The binder covers a patch of bacterial D-sedoheptulose-7-phosphate isomerase made of helices, neighboring loops and a little of a strand, where acidic and basic side chains lie close together.

Target sequence: MLSCGNGGSHCDAMHFAEELTGRYRENRPGYPAIAISDVSHISCVGNDFGYDHIFSRYVEAVGREGDVLLGISTSGNSGNVIKAIEAAREKGMKVITLTGKDGGKMAGTADIEIRVPHFGYADRIQEIHIKVIHILIQLIEKEMAK

Starting antibody Fv: VH: QVQLKQSDAELVKPGASVKISCKASGYTFTNYLMHWVKQKPEQGLDWIGYILPSNGNAKYNEKFKDKVTLTADKSSSTASMHLNSLTSEDSAVYFCKRRNPKTSYWGQGTTLTVSS VL: DILMTQSHKFMSTSVGDRVSITCKASQDLYPYLAWYQQKPGRSPKVLIYSASNRHTGVPDRFTGSGSGTDFTLTISNVQSEDLTDYFCQQTYDLQDTFGVGTKLELK

Predicted complex (target, then binder):
Amino acid sequence: MLSCGNGGSHCDAMHFAEELTGRYRENRPGYPAIAISDVSHISCVGNDFGYDHIFSRYVEAVGREGDVLLGISTSGNSGNVIKAIEAAREKGMKVITLTGKDGGKMAGTADIEIRVPHFGYADRIQEIHIKVIHILIQLIEKEMAK
Amino acid sequence: QVQLKQSDAELVKPGASVKISCKASGYTFTNYLMHWVKQKPEQGLDWIGYILPSNGNAKYNEKFKDKVTLTADKSSSTASMHLNSLTSEDSAVYFCKRRNPKTSYWGQGTTLTVSS
Amino acid sequence: DILMTQSHKFMSTSVGDRVSITCKASQDLYPYLAWYQQKPGRSPKVLIYSASNRHTGVPDRFTGSGSGTDFTLTISNVQSEDLTDYFCQQTYDLQDTFGVGTKLELK
Repeated sequence: MLSCGNGGSHCDAMHFAEELTGRYRENRPGYPAIAISDVSHISCVGNDFGYDHIFSRYVEAVGREGDVLLGISTSGNSGNVIKAIEAAREKGMKVITLTGKDGGKMAGTADIEIRVPHFGYADRIQEIHIKVIHILIQLIEKEMAK
Repeated sequence: QVQLKQSDAELVKPGASVKISCKASGYTFTNYLMHWVKQKPEQGLDWIGYILPSNGNAKYNEKFKDKVTLTADKSSSTASMHLNSLTSEDSAVYFCKRRNPKTSYWGQGTTLTVSS
Repeated sequence: DILMTQSHKFMSTSVGDRVSITCKASQDLYPYLAWYQQKPGRSPKVLIYSASNRHTGVPDRFTGSGSGTDFTLTISNVQSEDLTDYFCQQTYDLQDTFGVGTKLELK
């Protein structure tokens, strides 16, 4: 799995990946996940291709058909997350999004969208997003244990 | 060997509706968006929209949203475009296509002729 | 919407010549541009992806260049089979937009 997001949603993307490769609750084998967070990559791509491409360039290089992208944006309008979704589609990946408000430009672009319909500040959306992340990890663990 | 095979040419009357189909093979149908493009002579190519076959969600060019409905049938790996209330302006060649970073895979085209 | 402009709808050339077809975008696209060749009654065929990379099997007489908003397809040593239509497509957004095309004709 690949995960991406900005600011607090970047922290959520890292949290998701870490709980798969590391652990959530019980000890079990590490599961493959990468948050798109390599500072050297982000700096290079931001400088040479623009900040909108910091996630999509990684998806283009690393993503394979059948892989899953988790895209996280409280507004649903994060340009670099949108570009990552588009790159994932061209690579034949599946896409899950965590969004807020009305889903923004990301609405309808994912195989599965989990939208927090809250129009206030992003912090309340992110509180729900981290709960969803823990639920997703628990479901993945149950499926992988079979 | 990605293949997109479109339905045969259509001759229809003004005011009617038509369905143009695109059967996909050689790849996992539900993993990629299916795009539709209209080509009129001397007017170039117009993007109509795309559909995500896994859930049936579609995005439309605003120009076509009241004219076109996109659908996908996962069991037959077939995307379809429904055009309503046909006029002579709808006479064109219609393509389905799948994008790829290095190329695009195009159907052979379906010629639609709207004539009295 | 990203607008793609090909200023010359027709261009005249001779076999063996070098010709350049231009495409201008309404915003910075580099490297997200493709060039297509289309023969009458046929589907478009990719020549160049990512502004400058030749698709597999495309002869090296076809060269893509440019960046930002200005892109060029150059055909060196034009062959008789090259006398057809060429258009650009932005690949920056999934909402495809295309140039209107440039038809190469025999001078």

All structures and outcomes here are predictions from a structural model, plausible but unverified by experiment. Numbering is sequential along each chain. Binder residues are marked heavy or light, and unmarked residues belong to the target. Each design is made from, and compared with, the parent sequence, meaning the best so far.

## Design 1

Classify the effect of heavy Y32R with heavy S54E on binding as increased, decreased or unchanged.

Result: Predicted binding is greatly decreased. In the parent sequence, heavy Y32 in CDR-H1 hydrogen-bonds to E65 and rests against E90, K91 and G92, while heavy S54 in CDR-H2 hydrogen-bonds to D111. The variant cannot be placed reliably. Losing the ring could hurt, as could putting a carboxylate beside D111.

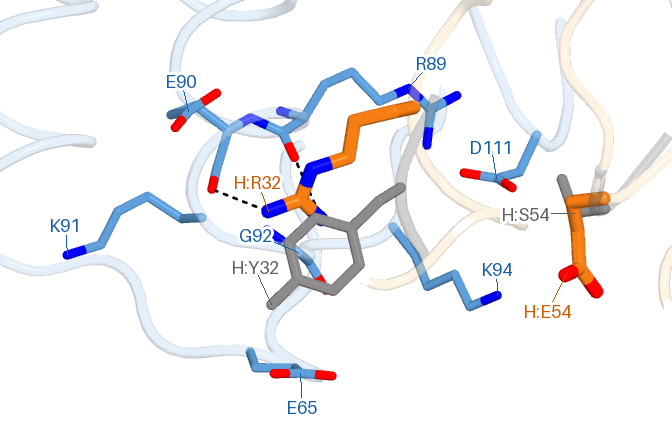
Heavy Y32R and heavy S54E near E65, E90 and D111, with old side chains gray, new ones orange and target residues blue. Each close-up shows one of several predicted models, with close polar atoms joined by dashes; a bond that most other predictions lack is treated as absent in the text.

## Design 2

True or false: heavy T30H would outperform the parent sequence.

Result: False, it is predicted to underperform. The CDR-H1 threonine hydrogen-bonds to K94, which histidine only grazes, so the small hydroxyl probably fits better. Heavy P101 also trades E90 for E60.

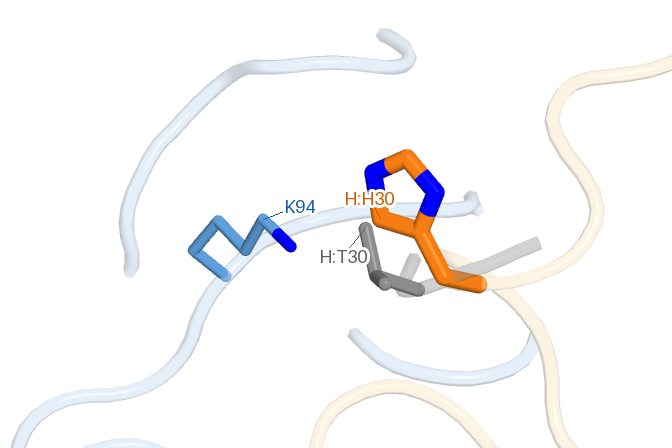
Heavy T30H beside K94.

## Design 3

Does heavy N55T gain or lose affinity?

Result: It gains predicted affinity and is carried forward. This CDR-H2 position exchanges a hydrogen bond to the A110 backbone for packing against D111, and heavy N57 loses its packing with G108. Compact, branched threonine may suit this target loop better, though the contacts alone do not explain the gain.

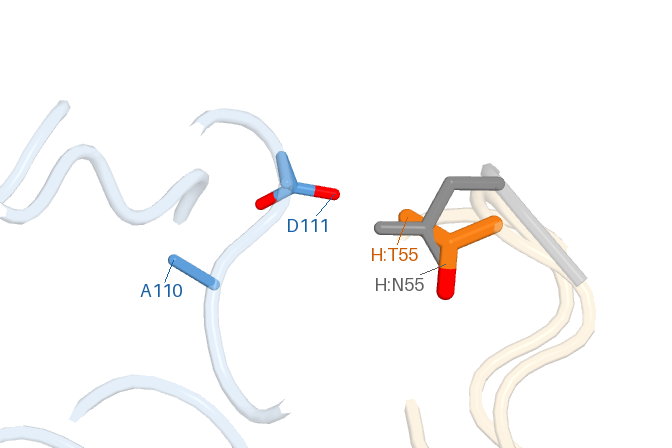
Heavy N55T beside A110 and D111.

## Design 4

Should light D93W be avoided?

Result: Not necessarily; modelled binding is about the same, so the parent sequence stays. The CDR-L3 aspartate hardly reaches K83 and E86, whereas tryptophan lies against both, and hydrogen bonds form elsewhere. The added contact brings no evident benefit.

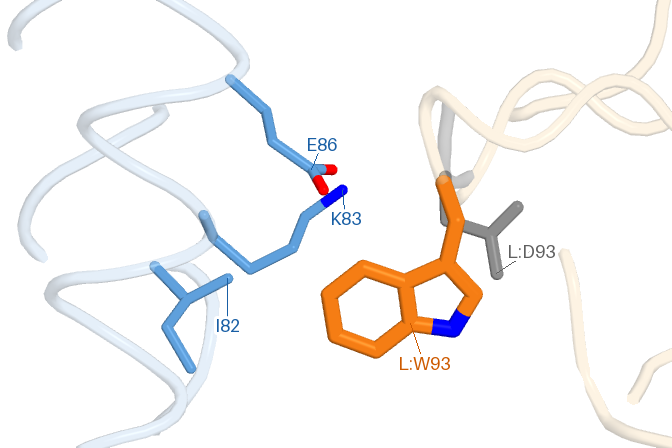
Light D93W near I82, K83 and E86.

## Design 5

Is binding increased, decreased or unchanged by heavy Y32G?

Result: It is expected to decrease sharply. Glycine gives up the tyrosine's contacts and merely brushes R89. The binder shifts, meeting T109 while heavy N31 loses G92 and K94. This suggests that the tyrosine anchors its whole loop.

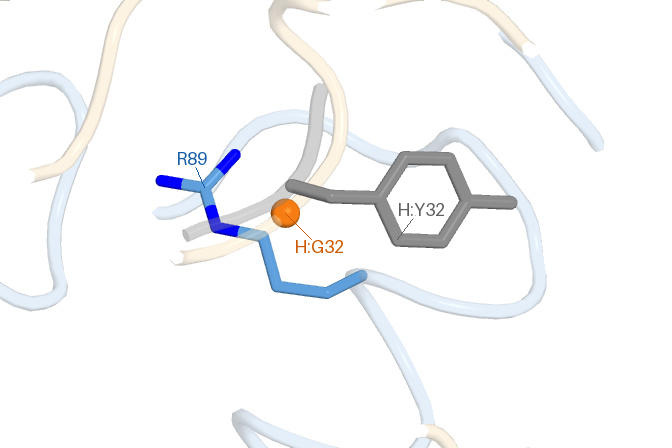
Heavy Y32G near R89, with the old binder laid onto the new pose.

## Design 6

True or false: heavy L52R with light Y32I would outperform the parent sequence.

Result: False, computed binding is far worse. Previously, heavy L52 in CDR-H2 leans on R89, and light Y32 in CDR-L1 skims H53 and E60. No dependable pose emerges for the variant. Repulsion between the new arginine and R89 is plausible, but either mutation could be responsible.

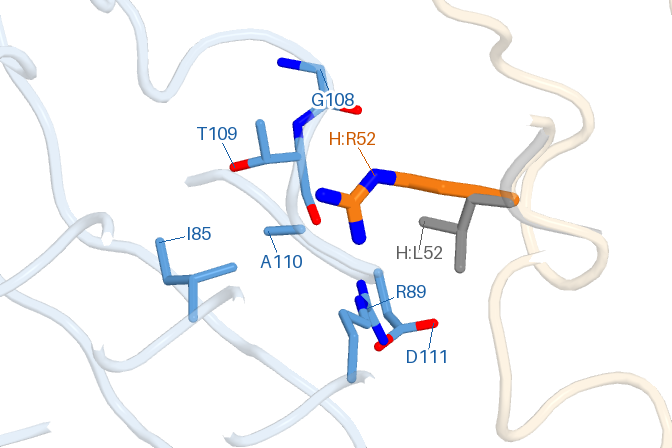
Heavy L52R near R89 and D111, with the variant laid onto the earlier pose.

## Design 7

Does heavy N100T with light Q95L gain or lose affinity?

Result: The pair gains predicted affinity, and both join the parent sequence. Heavy position 100 in CDR-H3 scarcely meets E90 before or after, and light position 95 in CDR-L3 makes no lasting target contact. The contacts leave this gain unexplained.

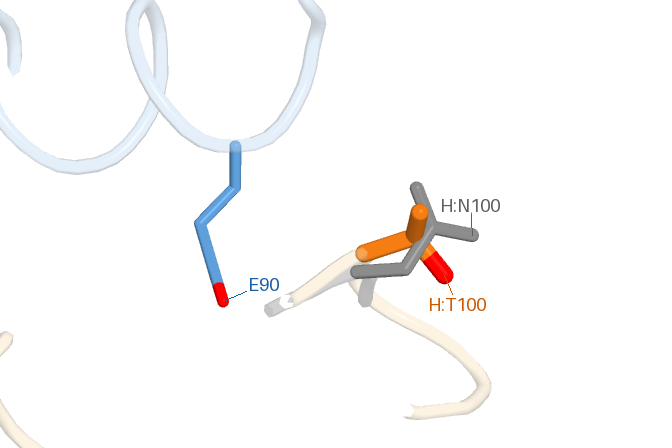
Heavy N100T beside E90.

## Design 8

Should heavy Y32N be avoided?

Result: Yes, predicted binding drops steeply, and the variant has no reliable pose. Asparagine can hydrogen-bond, but is probably too short to reach E65 while also covering E90, K91 and G92 as tyrosine does.

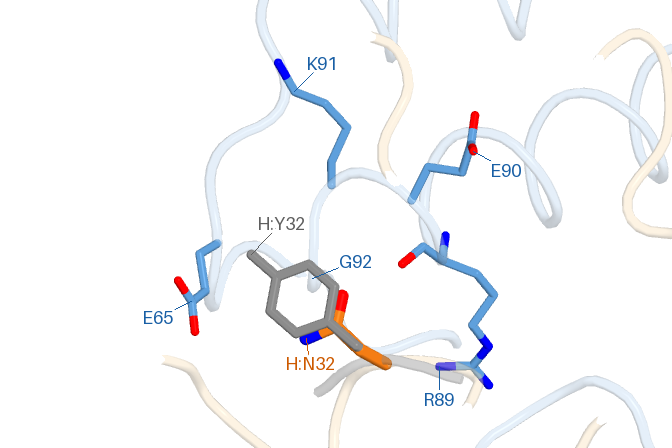
Heavy Y32N near E65, E90, K91 and G92, with the variant laid onto the earlier pose.

## Design 9

Is binding increased, decreased or unchanged by light Y32K with light D93N?

Result: Modelled binding is increased, and both mutations are kept. The tyrosine contacts H53 and hydrogen-bonds to E60; lysine instead forms a salt bridge with E60, while light Y30 takes over H53. Light position 93 stays at the fringe of K83 and E86. The new charge pair may help, as may removing an acid near E86, but their effects are not separated.

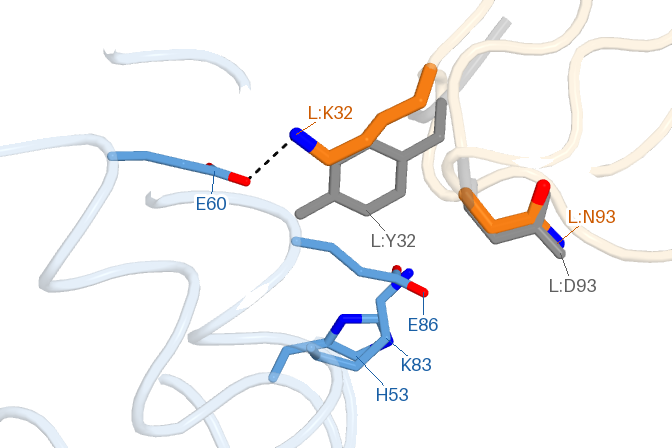
Light Y32K and light D93N with H53, E60, K83 and E86.

## Design 10

True or false: heavy L33V with heavy P101I would outperform the parent sequence.

Result: False, weaker binding is expected. Valine preserves the CDR-H1 leucine's contact with R89. In CDR-H3, isoleucine adds E60 and K91 to the proline's contact with E90, but heavy Y32 and heavy R99 lose their packing against E90. The larger residue may crowd these neighbors, although valine could contribute to the loss.

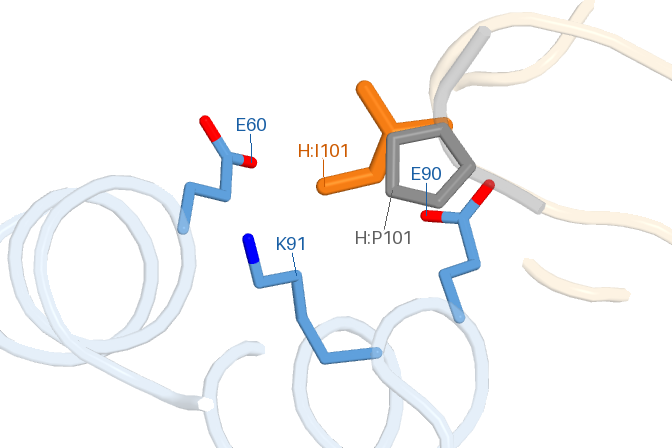
Heavy P101I with E60, E90 and K91.

## Design 11

Does heavy L52V with heavy R99T gain or lose affinity?

Result: The pair loses a great deal of predicted affinity. Valine only skims R89, where leucine sits snugly, and threonine gives up the CDR-H3 arginine's packing and salt bridge with E90. Hydrogen bonds to the G92 and G108 backbones also disappear. Shorter reach and lost charge may both matter.

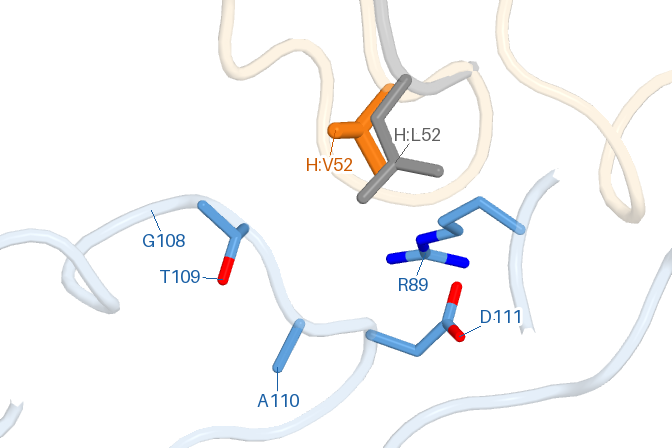
Heavy L52V near R89 and the stretch from G108 to D111.

## Design 12

Should heavy Y32I with heavy N57E be avoided?

Result: Yes, computed binding falls sharply. Of the tyrosine's partners, isoleucine keeps only G92. In CDR-H2, glutamate loses the asparagine's hydrogen bond to the G108 backbone, perhaps because its side chain lacks a donor. Heavy T30 also loses its bonds to K94. Heavy T28 gains one to E65, evidently too little to compensate.

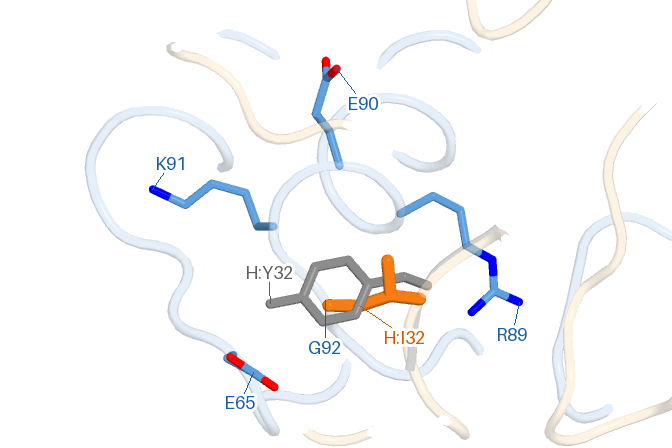
Heavy Y32I with E65, E90, K91 and G92.

## Design 13

Is binding increased, decreased or unchanged by light H55Q?

Result: Predicted binding is essentially unchanged, and the parent sequence stays. Neither side chain at this CDR-L2 position consistently meets the target, which probably explains the tolerance.

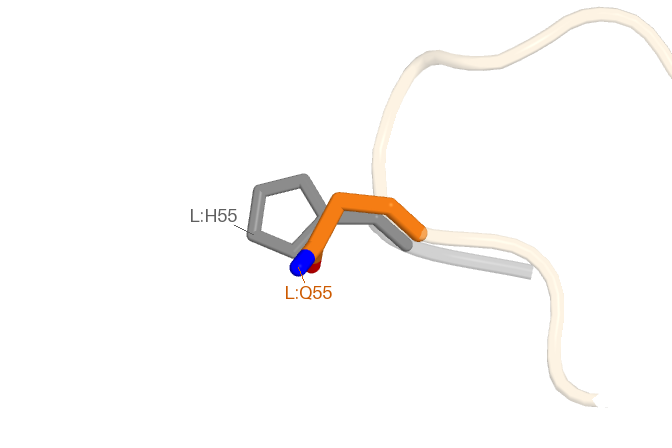
Light H55Q, with no target residue close enough to draw.

## Design 14

True or false: heavy L33Q with heavy P101Y would outperform the parent sequence.

Result: False, it is modelled to underperform. Glutamine, like leucine, lies against R89. Where proline rests on E90, the new tyrosine makes a backbone-to-backbone hydrogen bond with it and touches K91. As in design 10, heavy Y32 and heavy R99 lose their E90 packing. Crowding is again plausible, but both designs also replace heavy L33.

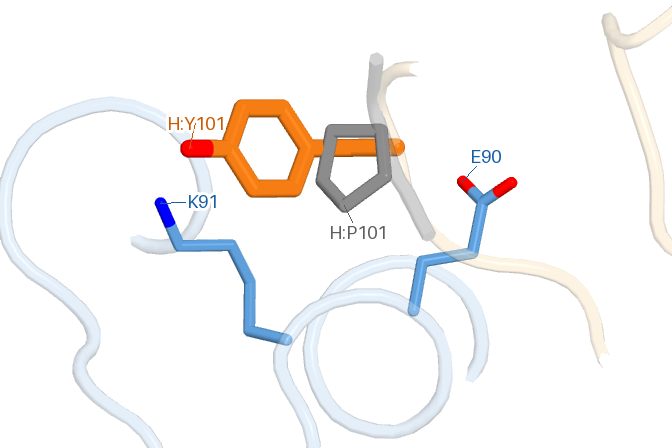
Heavy P101Y beside E90 and K91.

## Design 15

Does heavy Y32I with light Y92L gain or lose affinity?

Result: A large loss of affinity is predicted. In the parent sequence, heavy Y32 holds E65 and its surroundings, while light Y92 in CDR-L3 lies against H53 and K83 and bonds to K83 through its backbone. The variant finds no trustworthy placement. Both rings may matter, but other replacements of heavy Y32 are very costly even alone.

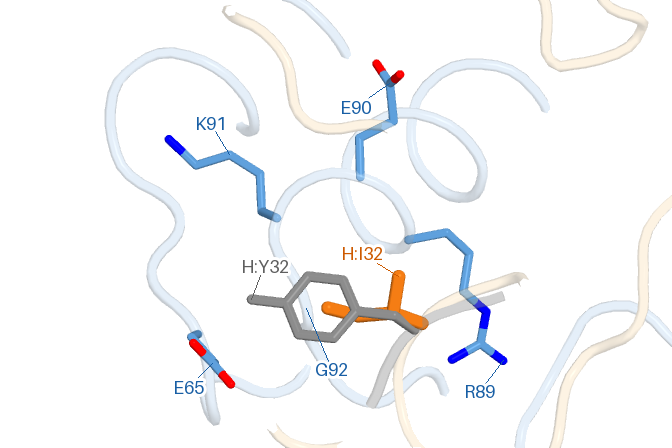
Heavy Y32I near E65 and the stretch from R89 to G92.

## Design 16

Should light K32Y with light N93P be avoided?

Result: Yes, expected binding drops greatly. The restored tyrosine hydrogen-bonds to R57 and touches E60, but the salt bridge is gone, and light Y30 leaves H53. Proline, like asparagine, hardly meets K83 and E86, yet neighboring light Y92 loses its backbone bond to K83. Lost charge and a constrained loop could each contribute.

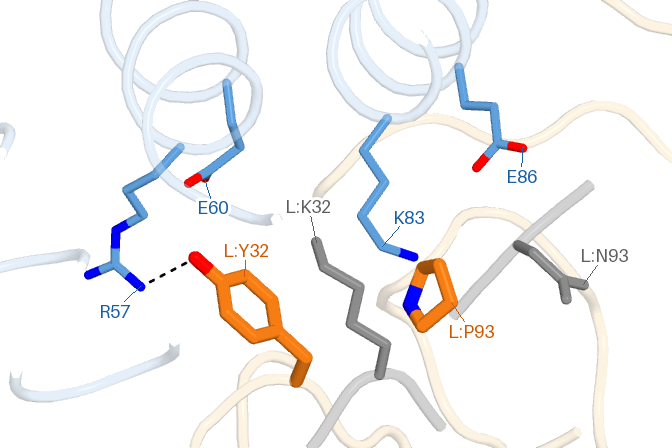
Light K32Y and light N93P with R57, E60, K83 and E86.

## The final design

Design 9 is the best overall, with far better predicted binding than the start. It carries heavy N55T, heavy N100T, light Y32K, light D93N and light Q95L.

Final sequence: VH: QVQLKQSDAELVKPGASVKISCKASGYTFTNYLMHWVKQKPEQGLDWIGYILPSTGNAKYNEKFKDKVTLTADKSSSTASMHLNSLTSEDSAVYFCKRRTPKTSYWGQGTTLTVSS VL: DILMTQSHKFMSTSVGDRVSITCKASQDLYPKLAWYQQKPGRSPKVLIYSASNRHTGVPDRFTGSGSGTDFTLTISNVQSEDLTDYFCQQTYNLLDTFGVGTKLELK

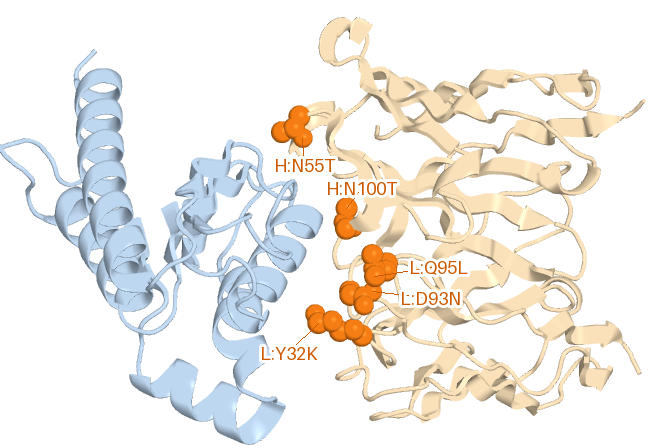
The final complex, with the target pale blue, the binder pale orange and side chains that differ from the start as orange spheres.

The predictions most clearly favor tyrosine at heavy 32, which hydrogen-bonds to E65 and covers E90, K91 and G92. Single mutations also support compact threonines at heavy 30, facing K94, and heavy 55, facing D111.

Paired mutations suggest, less certainly, positive side chains at heavy 99 and light 32 for E90 and E60, leucines at heavy 33 and 52 against R89, and proline at heavy 101. They likewise point to small, neutral hydrogen-bonding residues at heavy 54 and 57, and possibly an aromatic ring at light 92.

The predictions disfavor replacing heavy Y32, and hint against placing like charges beside D111 or R89, adding bulk near E90, or putting proline at light 93. Extra contact alone does not ensure better predicted binding, especially when it comes at the expense of existing contacts.